# Fitting a helical minibinder to an archaeal alpha/beta hydrolase

The surface covered by this 93-residue minibinder was a patchwork of loops and helical segments on an archaeal alpha/beta hydrolase, where exposed aromatic and aliphatic side chains lay among charged ones.

Target sequence: MNCIILHGCSRSPGEAERILVKEADRYWIFWVRRELERRGVEAATPTIPEHWKMEYEIFKREFEKLRVDEETVLVGHSCTTAFLVRWLGESGRRVKKLILVAPWKFPGSVDLFNFEVDEGIRKRVGEIVFFTSDNESELGKRSLEIFHRALDGEVIELPGRGHYDPDEMGPEFPELLEVILR

Starting binder sequence: MSKFDKLIKMAEIAAETLPKPLADLLEFLAYVMESPDPKPEDLIFTLKRFAEKNPEYKDLVEKLIKVVKEGEDPEEIFEEIIKAMEEYVKKNK

The predicted pose of the binder on its target:
Amino acid sequence: MNCIILHGCSRSPGEAERILVKEADRYWIFWVRRELERRGVEAATPTIPEHWKMEYEIFKREFEKLRVDEETVLVGHSCTTAFLVRWLGESGRRVKKLILVAPWKFPGSVDLFNFEVDEGIRKRVGEIVFFTSDNESELGKRSLEIFHRALDGEVIELPGRGHYDPDEMGPEFPELLEVILR
Amino acid sequence: MSKFDKLIKMAEIAAETLPKPLADLLEFLAYVMESPDPKPEDLIFTLKRFAEKNPEYKDLVEKLIKVVKEGEDPEEIFEEIIKAMEEYVKKNK
């Protein structure tokens, strides 16, 4: 089993530098990676260059450098939930788990989000789990409905997590770690 | 209703009467402004990138950048952006 955890999208190079470099200790993806490695699980948190452009090929090129097989657990956050769903649909690949934290697919005209969900993903993924919050935005709620209608899967709602951004929740995510490992 | 939900609703309403490139830009600007601490530089970066891809809107984008630089309140900035887009469309039809 290996785990790949993709960060969400910053709006600019400046925000990316703050969140992924200067304040990285506040972002739960790095805490989850460290906890997995401490338990002997191979884990990766790749940085996607220029992700603020939200172009699918930028994400795909970086992601495909990593090993993905039937024992892989995939975790996306926000914009990268859409990337993973699109990639699984277009590639036809099989993975062990797909975990989608704060699903996001808007604006629909943006290249990264401009796709139809392949319902066939449900048959190629062993377990599908969504994390949402009781204070998610309207577009976040719409995004969850789009993905959940097509893919089914377990929906876990946690209180006060907003969009699961580092600024909205703490640096630790034990609930996600449990879903990865179970 | 959150400030972001309000901006998105404003964008969706205005987008119904705008050309597709401007409608798409408006929705993306609402997304950029969703940040807990949006910076004028983030909006200006988006606007400049849009003008590079859509040079027919270069003059409009210059006006929008001025709105962003002179504004203080995100909701008022967004209203002025919508107004400028609508005036541009009317004038150029």
């Amino acid at each position: 089993m290996n785990c790949i955890i993709l960060h969400g999208c910053s709006r600019s190079p400046g925000e990316a530098e703050r969140i992924l470099v200067k304040e990285a200790d506040r972002y739960w993806i790095f805490w989850v990676r460290r906890e997995l490695e401490r338990r002997g699980v191979e884990a990766a948190t790749p940085t996607i260059p220029e992700h603020w452009k939200m172009e699918y090929e930028i994400f795909k090129r970086e992601f495909e450098k990593l090993r993905v097989d039937e024992e892989t657990v995939l975790v996306g956050h926000s914009c990268t939930t859409a990337f993973l769903v699109r990639w699984l649909g277009e590639s036809g690949r099989r993975v062990k788990k797909l975990i989608l934290v704060a699903p996001w697919k808007f604006p629909g005209s943006v290249d990264l989000f401009n796709f139809e969900v392949d319902e066939g993903i449900r048959k190629r993924v062993g377990e599908i789990v969504f994390f949402t919050s009781d204070n998610e935005s309207e577009l976040g709620k719409r995004s969850l409905e789009i993905f959940h209608r097509a893919l089914d899967g377990e929906v876990i709602e946690l209180p006060g997590r907003g969009h699961y951004d580092p600024d909205e929740m703490g640096p630790e995510f034990p609930e996600l770690l449990e879903v990865i490992l179970r | 209703m959150s400030k972001f939900d309000k901006l998105i609703k404003m964008a969706e309403i205005a987008a119904e009467t705008l050309p597709k490139p401007l409608a798409d830009l408006l929705e993306f600007l609402a997304y950029v402004m969703e940040s807990p601490d949006p910076k004028p530089e983030d909006l200006i970066f988006t606007l400049k990138r849009f003008a590079e891809k859509n040079p027919e809107y270069k003059d409009l984008v210059e006006k929008l950048i001025k709105v962003v630089k002179e504004g203080e309140d995100p909701e008022e900035i967004f209203e002025e952006i919508i107004k400028a887009m609508e005036e541009y469309v009317k004038k150029n039809k």

All structures and effects of mutations described here were computed predictions, not measurements. Each mutant was compared with its parent, the best design up to that point.

## The polar contacts and helix 1

The R49P mutation replaced Arg49 in binder helix 3, which lay against target Lys53, hydrogen-bonded to its backbone and formed a salt bridge with target Glu55. Predicted binding was greatly reduced, and the binder could not be placed reliably on the target. Proline cannot reproduce those polar contacts and, lacking a backbone amide hydrogen, probably disturbed the helix too.

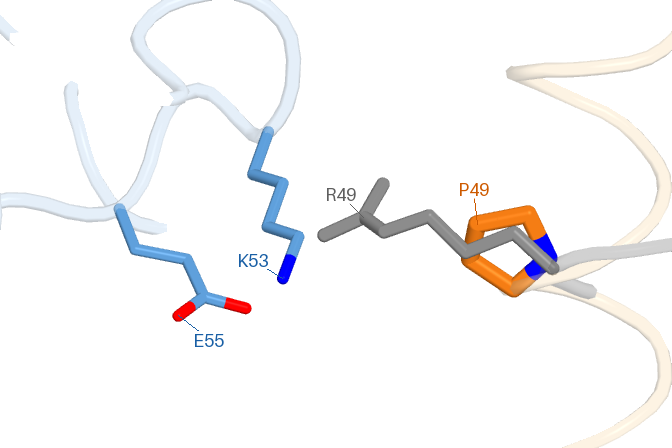
R49P beside target Lys53 and Glu55, with the old side chain in gray, the new one in orange and target residues in blue. These views use one predicted model apiece and draw its polar contacts as dashes; the text counts only contacts that most of the models share.

In binder helix 1, D5H changed an aspartate that hydrogen-bonded to the backbone of target Glu138. The mutation was predicted to be deleterious. The binding arrangement became uncertain, perhaps because a bulkier imidazole could not meet that backbone as the short carboxylate had.

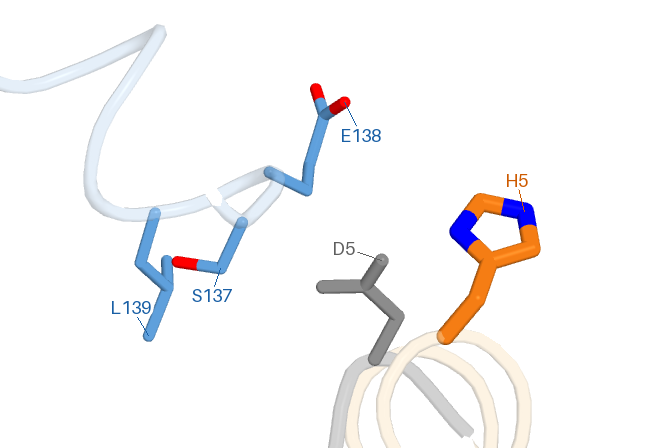
D5H with target Ser137, Glu138 and Leu139.

Next door, F4Y added a hydroxyl to binder Phe4, whose ring rested on target Trp104, Ser137 and Leu139. Predicted binding was essentially unchanged, and the parent was retained. The tyrosine made no consistent contact, while binder Glu34 exchanged its salt bridge with target Arg11 for a hydrogen bond to target Ser137. The changes may have offset one another, or the original ring may have contributed little.

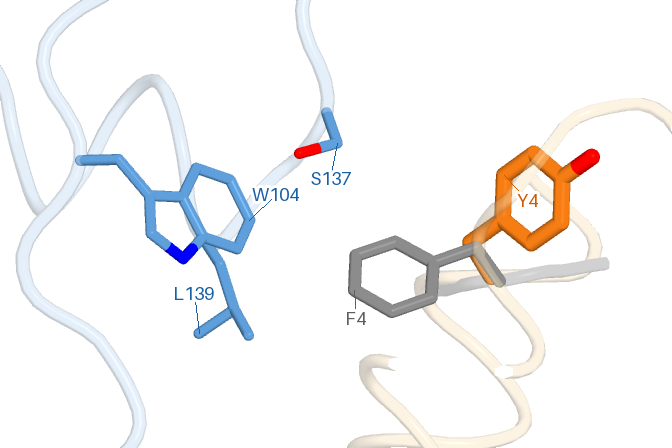
F4Y with target Trp104, Ser137 and Leu139.

R49H put histidine in place of the binder arginine that engaged target Lys53 and Glu55. This was expected to reduce affinity, and no dependable model of the complex emerged. Shorter than arginine and mostly uncharged at neutral pH, histidine may have been unable to hold both partners.

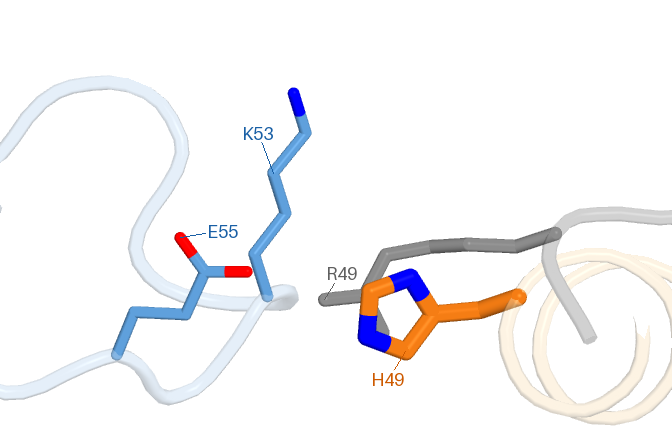
R49H with target Lys53 and Glu55.

## Helix 2 and its neighboring helix 1 contacts

Y31D altered Tyr31 in binder helix 2, which nestled against target Arg11, Met54 and Trp104. Predicted binding was sharply reduced, leaving the binder's position unresolved. Although aspartate could in principle pair with the arginine, losing the ring and bringing a charge near two nonpolar side chains probably cost much more.

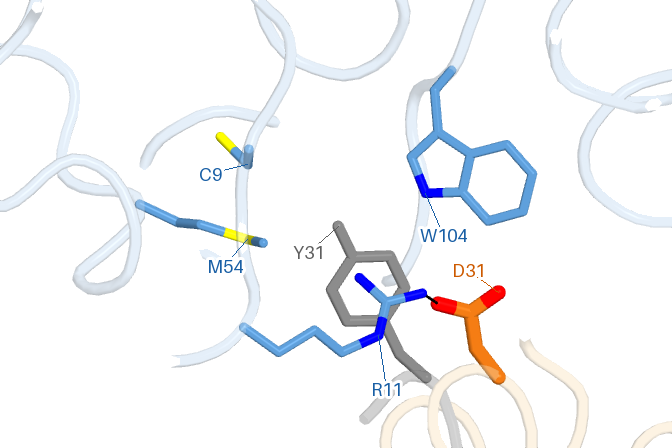
Y31D with target Cys9, Arg11, Met54 and Trp104.

Y31W exchanged the same tyrosine, with the same three target neighbors, for tryptophan. Predicted binding was improved, and this mutant became the parent. Binder Trp31 kept all three contacts and added a backbone hydrogen bond with target Arg11. Taken with the aspartate result, this suggested a site suited to a broad aromatic face, which can cover both nonpolar residues and the aliphatic stem of an arginine.

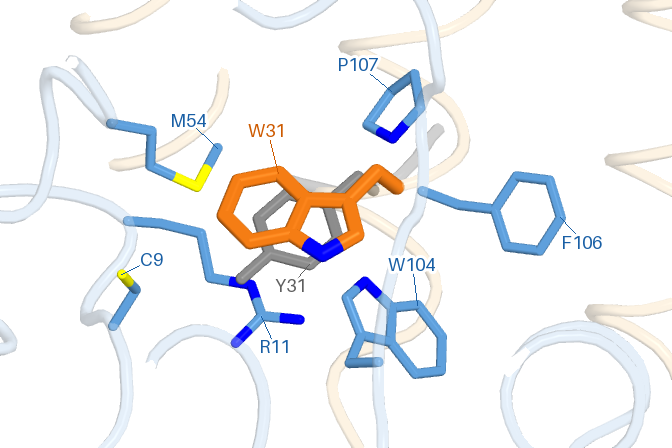
Y31W with target Cys9, Arg11, Met54, Trp104, Phe106 and Pro107.

D5N+I8Y+D24K spanned two binder helices. In helix 1, Asp5 touched target Glu138 and hydrogen-bonded to its backbone, and Ile8 leaned on target Leu139; in helix 2, Asp24 only grazed target Ser109. The combination was predicted to be strongly deleterious, with no trustworthy docking geometry. A weakened hydrogen bond or crowding by the tyrosine could have contributed, but no single mutation could be blamed.

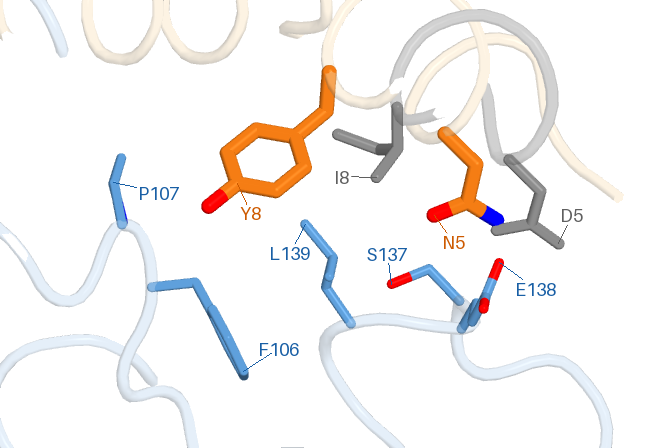
D5N+I8Y with target Phe106, Pro107, Ser137, Glu138 and Leu139.

E12D shortened Glu12 in binder helix 1, the salt-bridge partner of target Arg142, by one methylene group. It was expected to reduce affinity. The binder's placement was doubtful, but since the charge was preserved, reach was a plausible explanation: a salt bridge depends on distance as well as opposite charges.

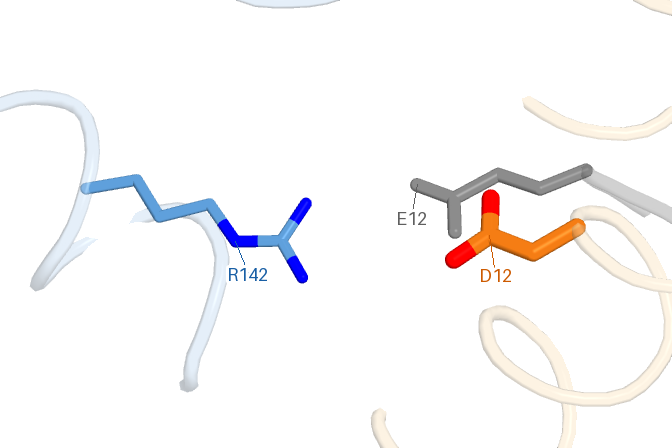
E12D with target Arg142.

Back in binder helix 2, E27Y replaced a glutamate that sat against target Pro107. Predicted binding was greatly improved, and the mutation joined Y31W in the parent. Binder Tyr27 contacted both Pro107 and Leu139 of the target. Elsewhere, binder Asp5 gained contact with target Ser137, and binder Trp31 gained target Ser10 while losing Trp104. Aromatic rings stack well on proline, and tyrosine probably bridged these two nonpolar residues better than a carboxylate that prefers water.

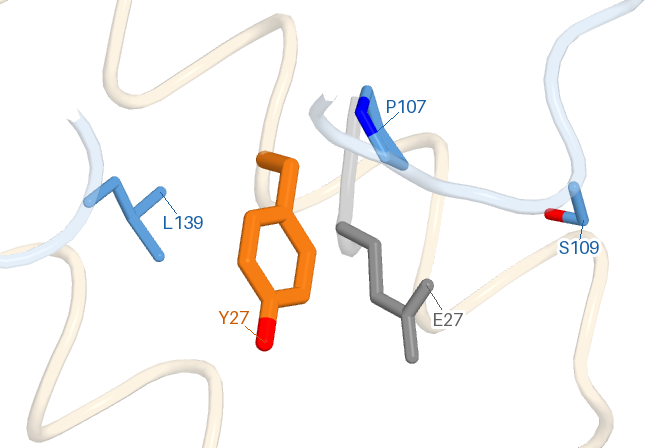
E27Y with target Pro107, Ser109 and Leu139.

## Helix 3 and the loop before it

R49Y changed binder Arg49, which in this parent simply rested on target Lys53. The mutation was expected to reduce affinity substantially. The tyrosine kept that contact and hydrogen-bonded to target Glu55, and binder Trp31 regained target Trp104. However, binder Tyr27 lost target Leu139, and binder Asp5 lost target Ser137. The binder may have shifted unfavorably, though the local contacts did not explain so large a loss.

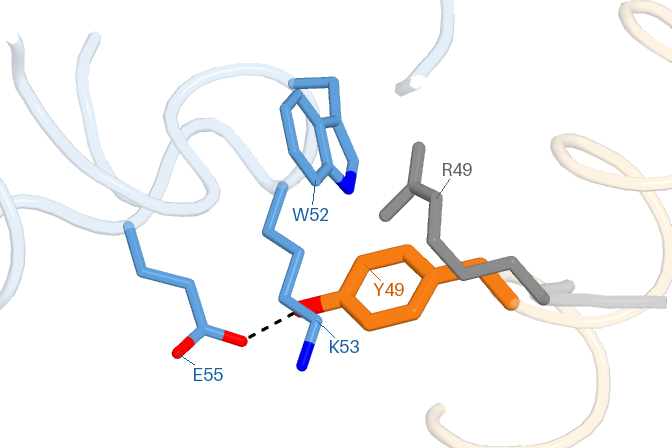
R49Y with target Trp52, Lys53 and Glu55.

D24G+S35K+D37T combined a helix 2 mutation with two in the following loop. Binder Asp24 had hydrogen-bonded to target Ser109, binder Ser35 had brushed target Arg11, and binder Asp37 had no regular partner on the target. Predicted binding was markedly reduced.

The new glycine made only glancing contact with target Val110. The lysine formed a salt bridge with target Glu15, but also lay against target Arg11 and near Arg18, both positively charged. Among other shifts, binder Tyr27 again lost target Leu139. Repulsion may have outweighed the salt bridge, although the three mutations were not separated.

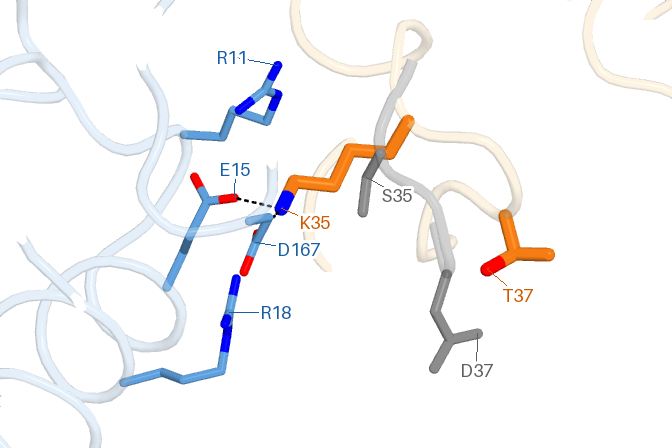
S35K+D37T with target Arg11, Glu15, Arg18 and Asp167.

In binder helix 3, F45W enlarged a phenylalanine that fitted against target Ser12, Pro13 and Trp52. It was predicted to be highly deleterious, and the complex could not be modelled with confidence. The indole may have been too large for this site, even though position 31 had accommodated one.

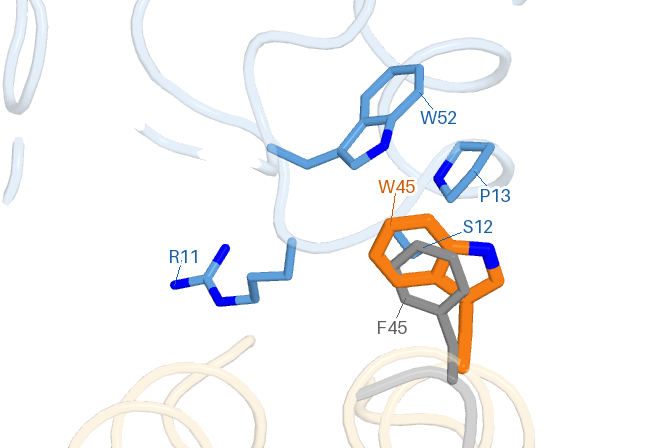
F45W with target Arg11, Ser12, Pro13 and Trp52.

## Around the target's Pro107 loop and Glu55

A23V+D24G+E41G changed binder Ala23 in helix 2 and Glu41 in helix 3, neither in steady contact with the target, along with binder Asp24, which hydrogen-bonded to target Ser109. The set was expected to enhance affinity, and all three mutations were carried forward.

The valine reached target Pro107 and Gly108, while the glycine skimmed the target loop from Pro107 to Val110. Binder Lys20 now touched target Gly108 and made a backbone-to-backbone hydrogen bond with target Ser109. Adding nonpolar bulk at one position while removing the adjacent side chain may have let the helix settle against the loop. Credit belonged to the set, especially as D24G had also appeared in a rejected mutant.

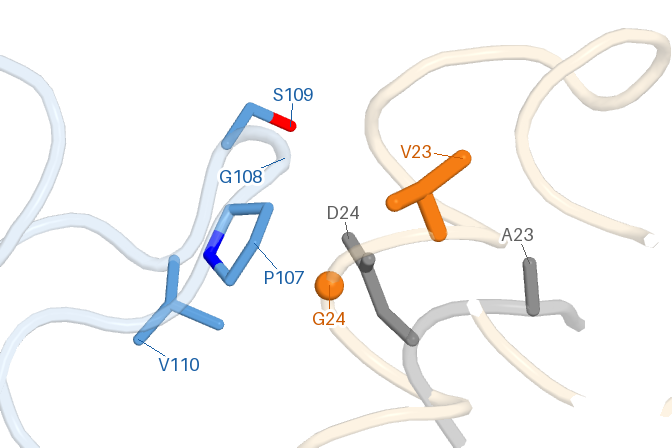
A23V+D24G with target Pro107, Gly108, Ser109 and Val110.

E12Q+Y27K+R49Y involved three binder helices. In the parent, Glu12 made only marginal contact with target Arg142, and binder Tyr27 covered target Phe106, Pro107 and Leu139. Binder Arg49 lay on target Lys53 and formed a salt bridge with target Glu55. Predicted binding was severely reduced, with no clear bound arrangement. Replacing the aromatic ring with a charged lysine on a nonpolar patch was a likely cause, but that mutation was not tested alone.

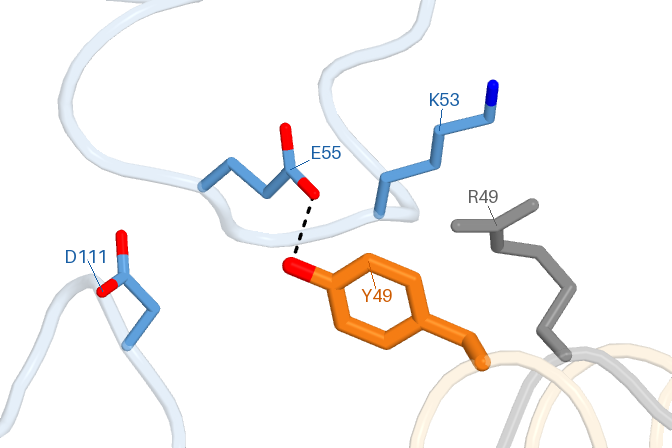
R49Y from the triple mutant, with target Lys53, Glu55 and Asp111.

R49Y was then made by itself in the same parent, replacing the arginine that contacted target Lys53 and Glu55. It was predicted to be beneficial and was kept. Binder Tyr49 lay against both residues and hydrogen-bonded to target Glu55, so ring packing and a hydroxyl apparently more than replaced the salt bridge. The same mutation had been strongly disfavored before A23V+D24G+E41G was present. Those mutations may have seated the binder differently, and the reversal showed how much an outcome can depend on the parent.

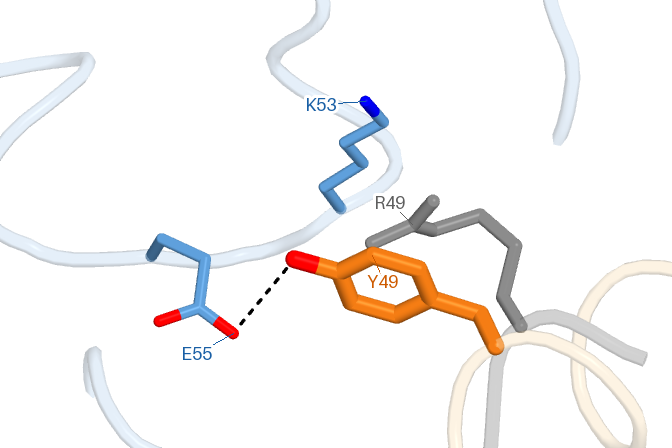
R49Y with target Lys53 and Glu55.

## The interface as a whole

The best design overall carried A23V+D24G+E27Y+Y31W+E41G+R49Y. Its predicted binding was greatly improved over the starting design, and its interface was modelled with confidence.

Final binder sequence: MSKFDKLIKMAEIAAETLPKPLVGLLYFLAWVMESPDPKPGDLIFTLKYFAEKNPEYKDLVEKLIKVVKEGEDPEEIFEEIIKAMEEYVKKNK

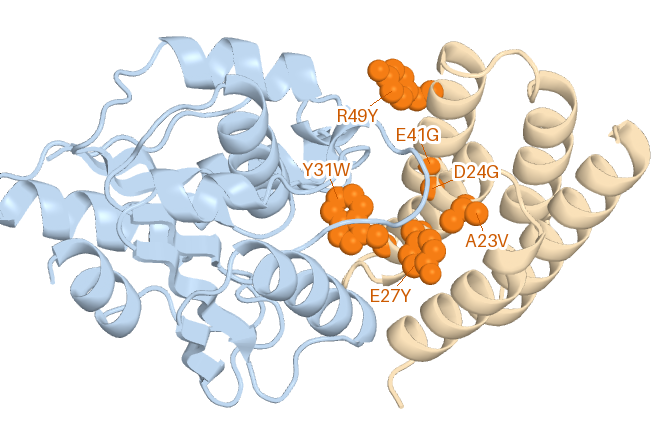
The final complex, with the target in pale blue, the binder in pale orange and side chains that differ from the start as orange spheres.

The predictions favored an aromatic face on binder helix 2. Tyr27 covered target Phe106, Pro107 and Leu139, while binder Trp31 spanned target Cys9 to Arg11, Met54, Trp104 and Phe106. Between them, binder Phe28, which was never varied, touched target Met54, Phe106 and Val110. Beside the target's Pro107 loop, a compact nonpolar residue at binder position 23 and glycine at 24 were favored as part of a set with Gly41.

In binder helix 1, the predictions favored keeping Asp5 for the backbone of target Glu138 and the full length of Glu12 for target Arg142. Binder Phe4 and Ile8 both met target Leu139, with tyrosine tolerated at position 4. In helix 3, they favored Phe45 against target Trp52 and a long hydrogen-bond donor at position 49 for target Glu55: arginine at first, and tyrosine only once A23V+D24G+E41G was in place.

The predictions argued against charged residues at binder positions 27 and 31, tryptophan at 45, proline or histidine at 49 and, less certainly, a positive charge near target Arg11 and Arg18.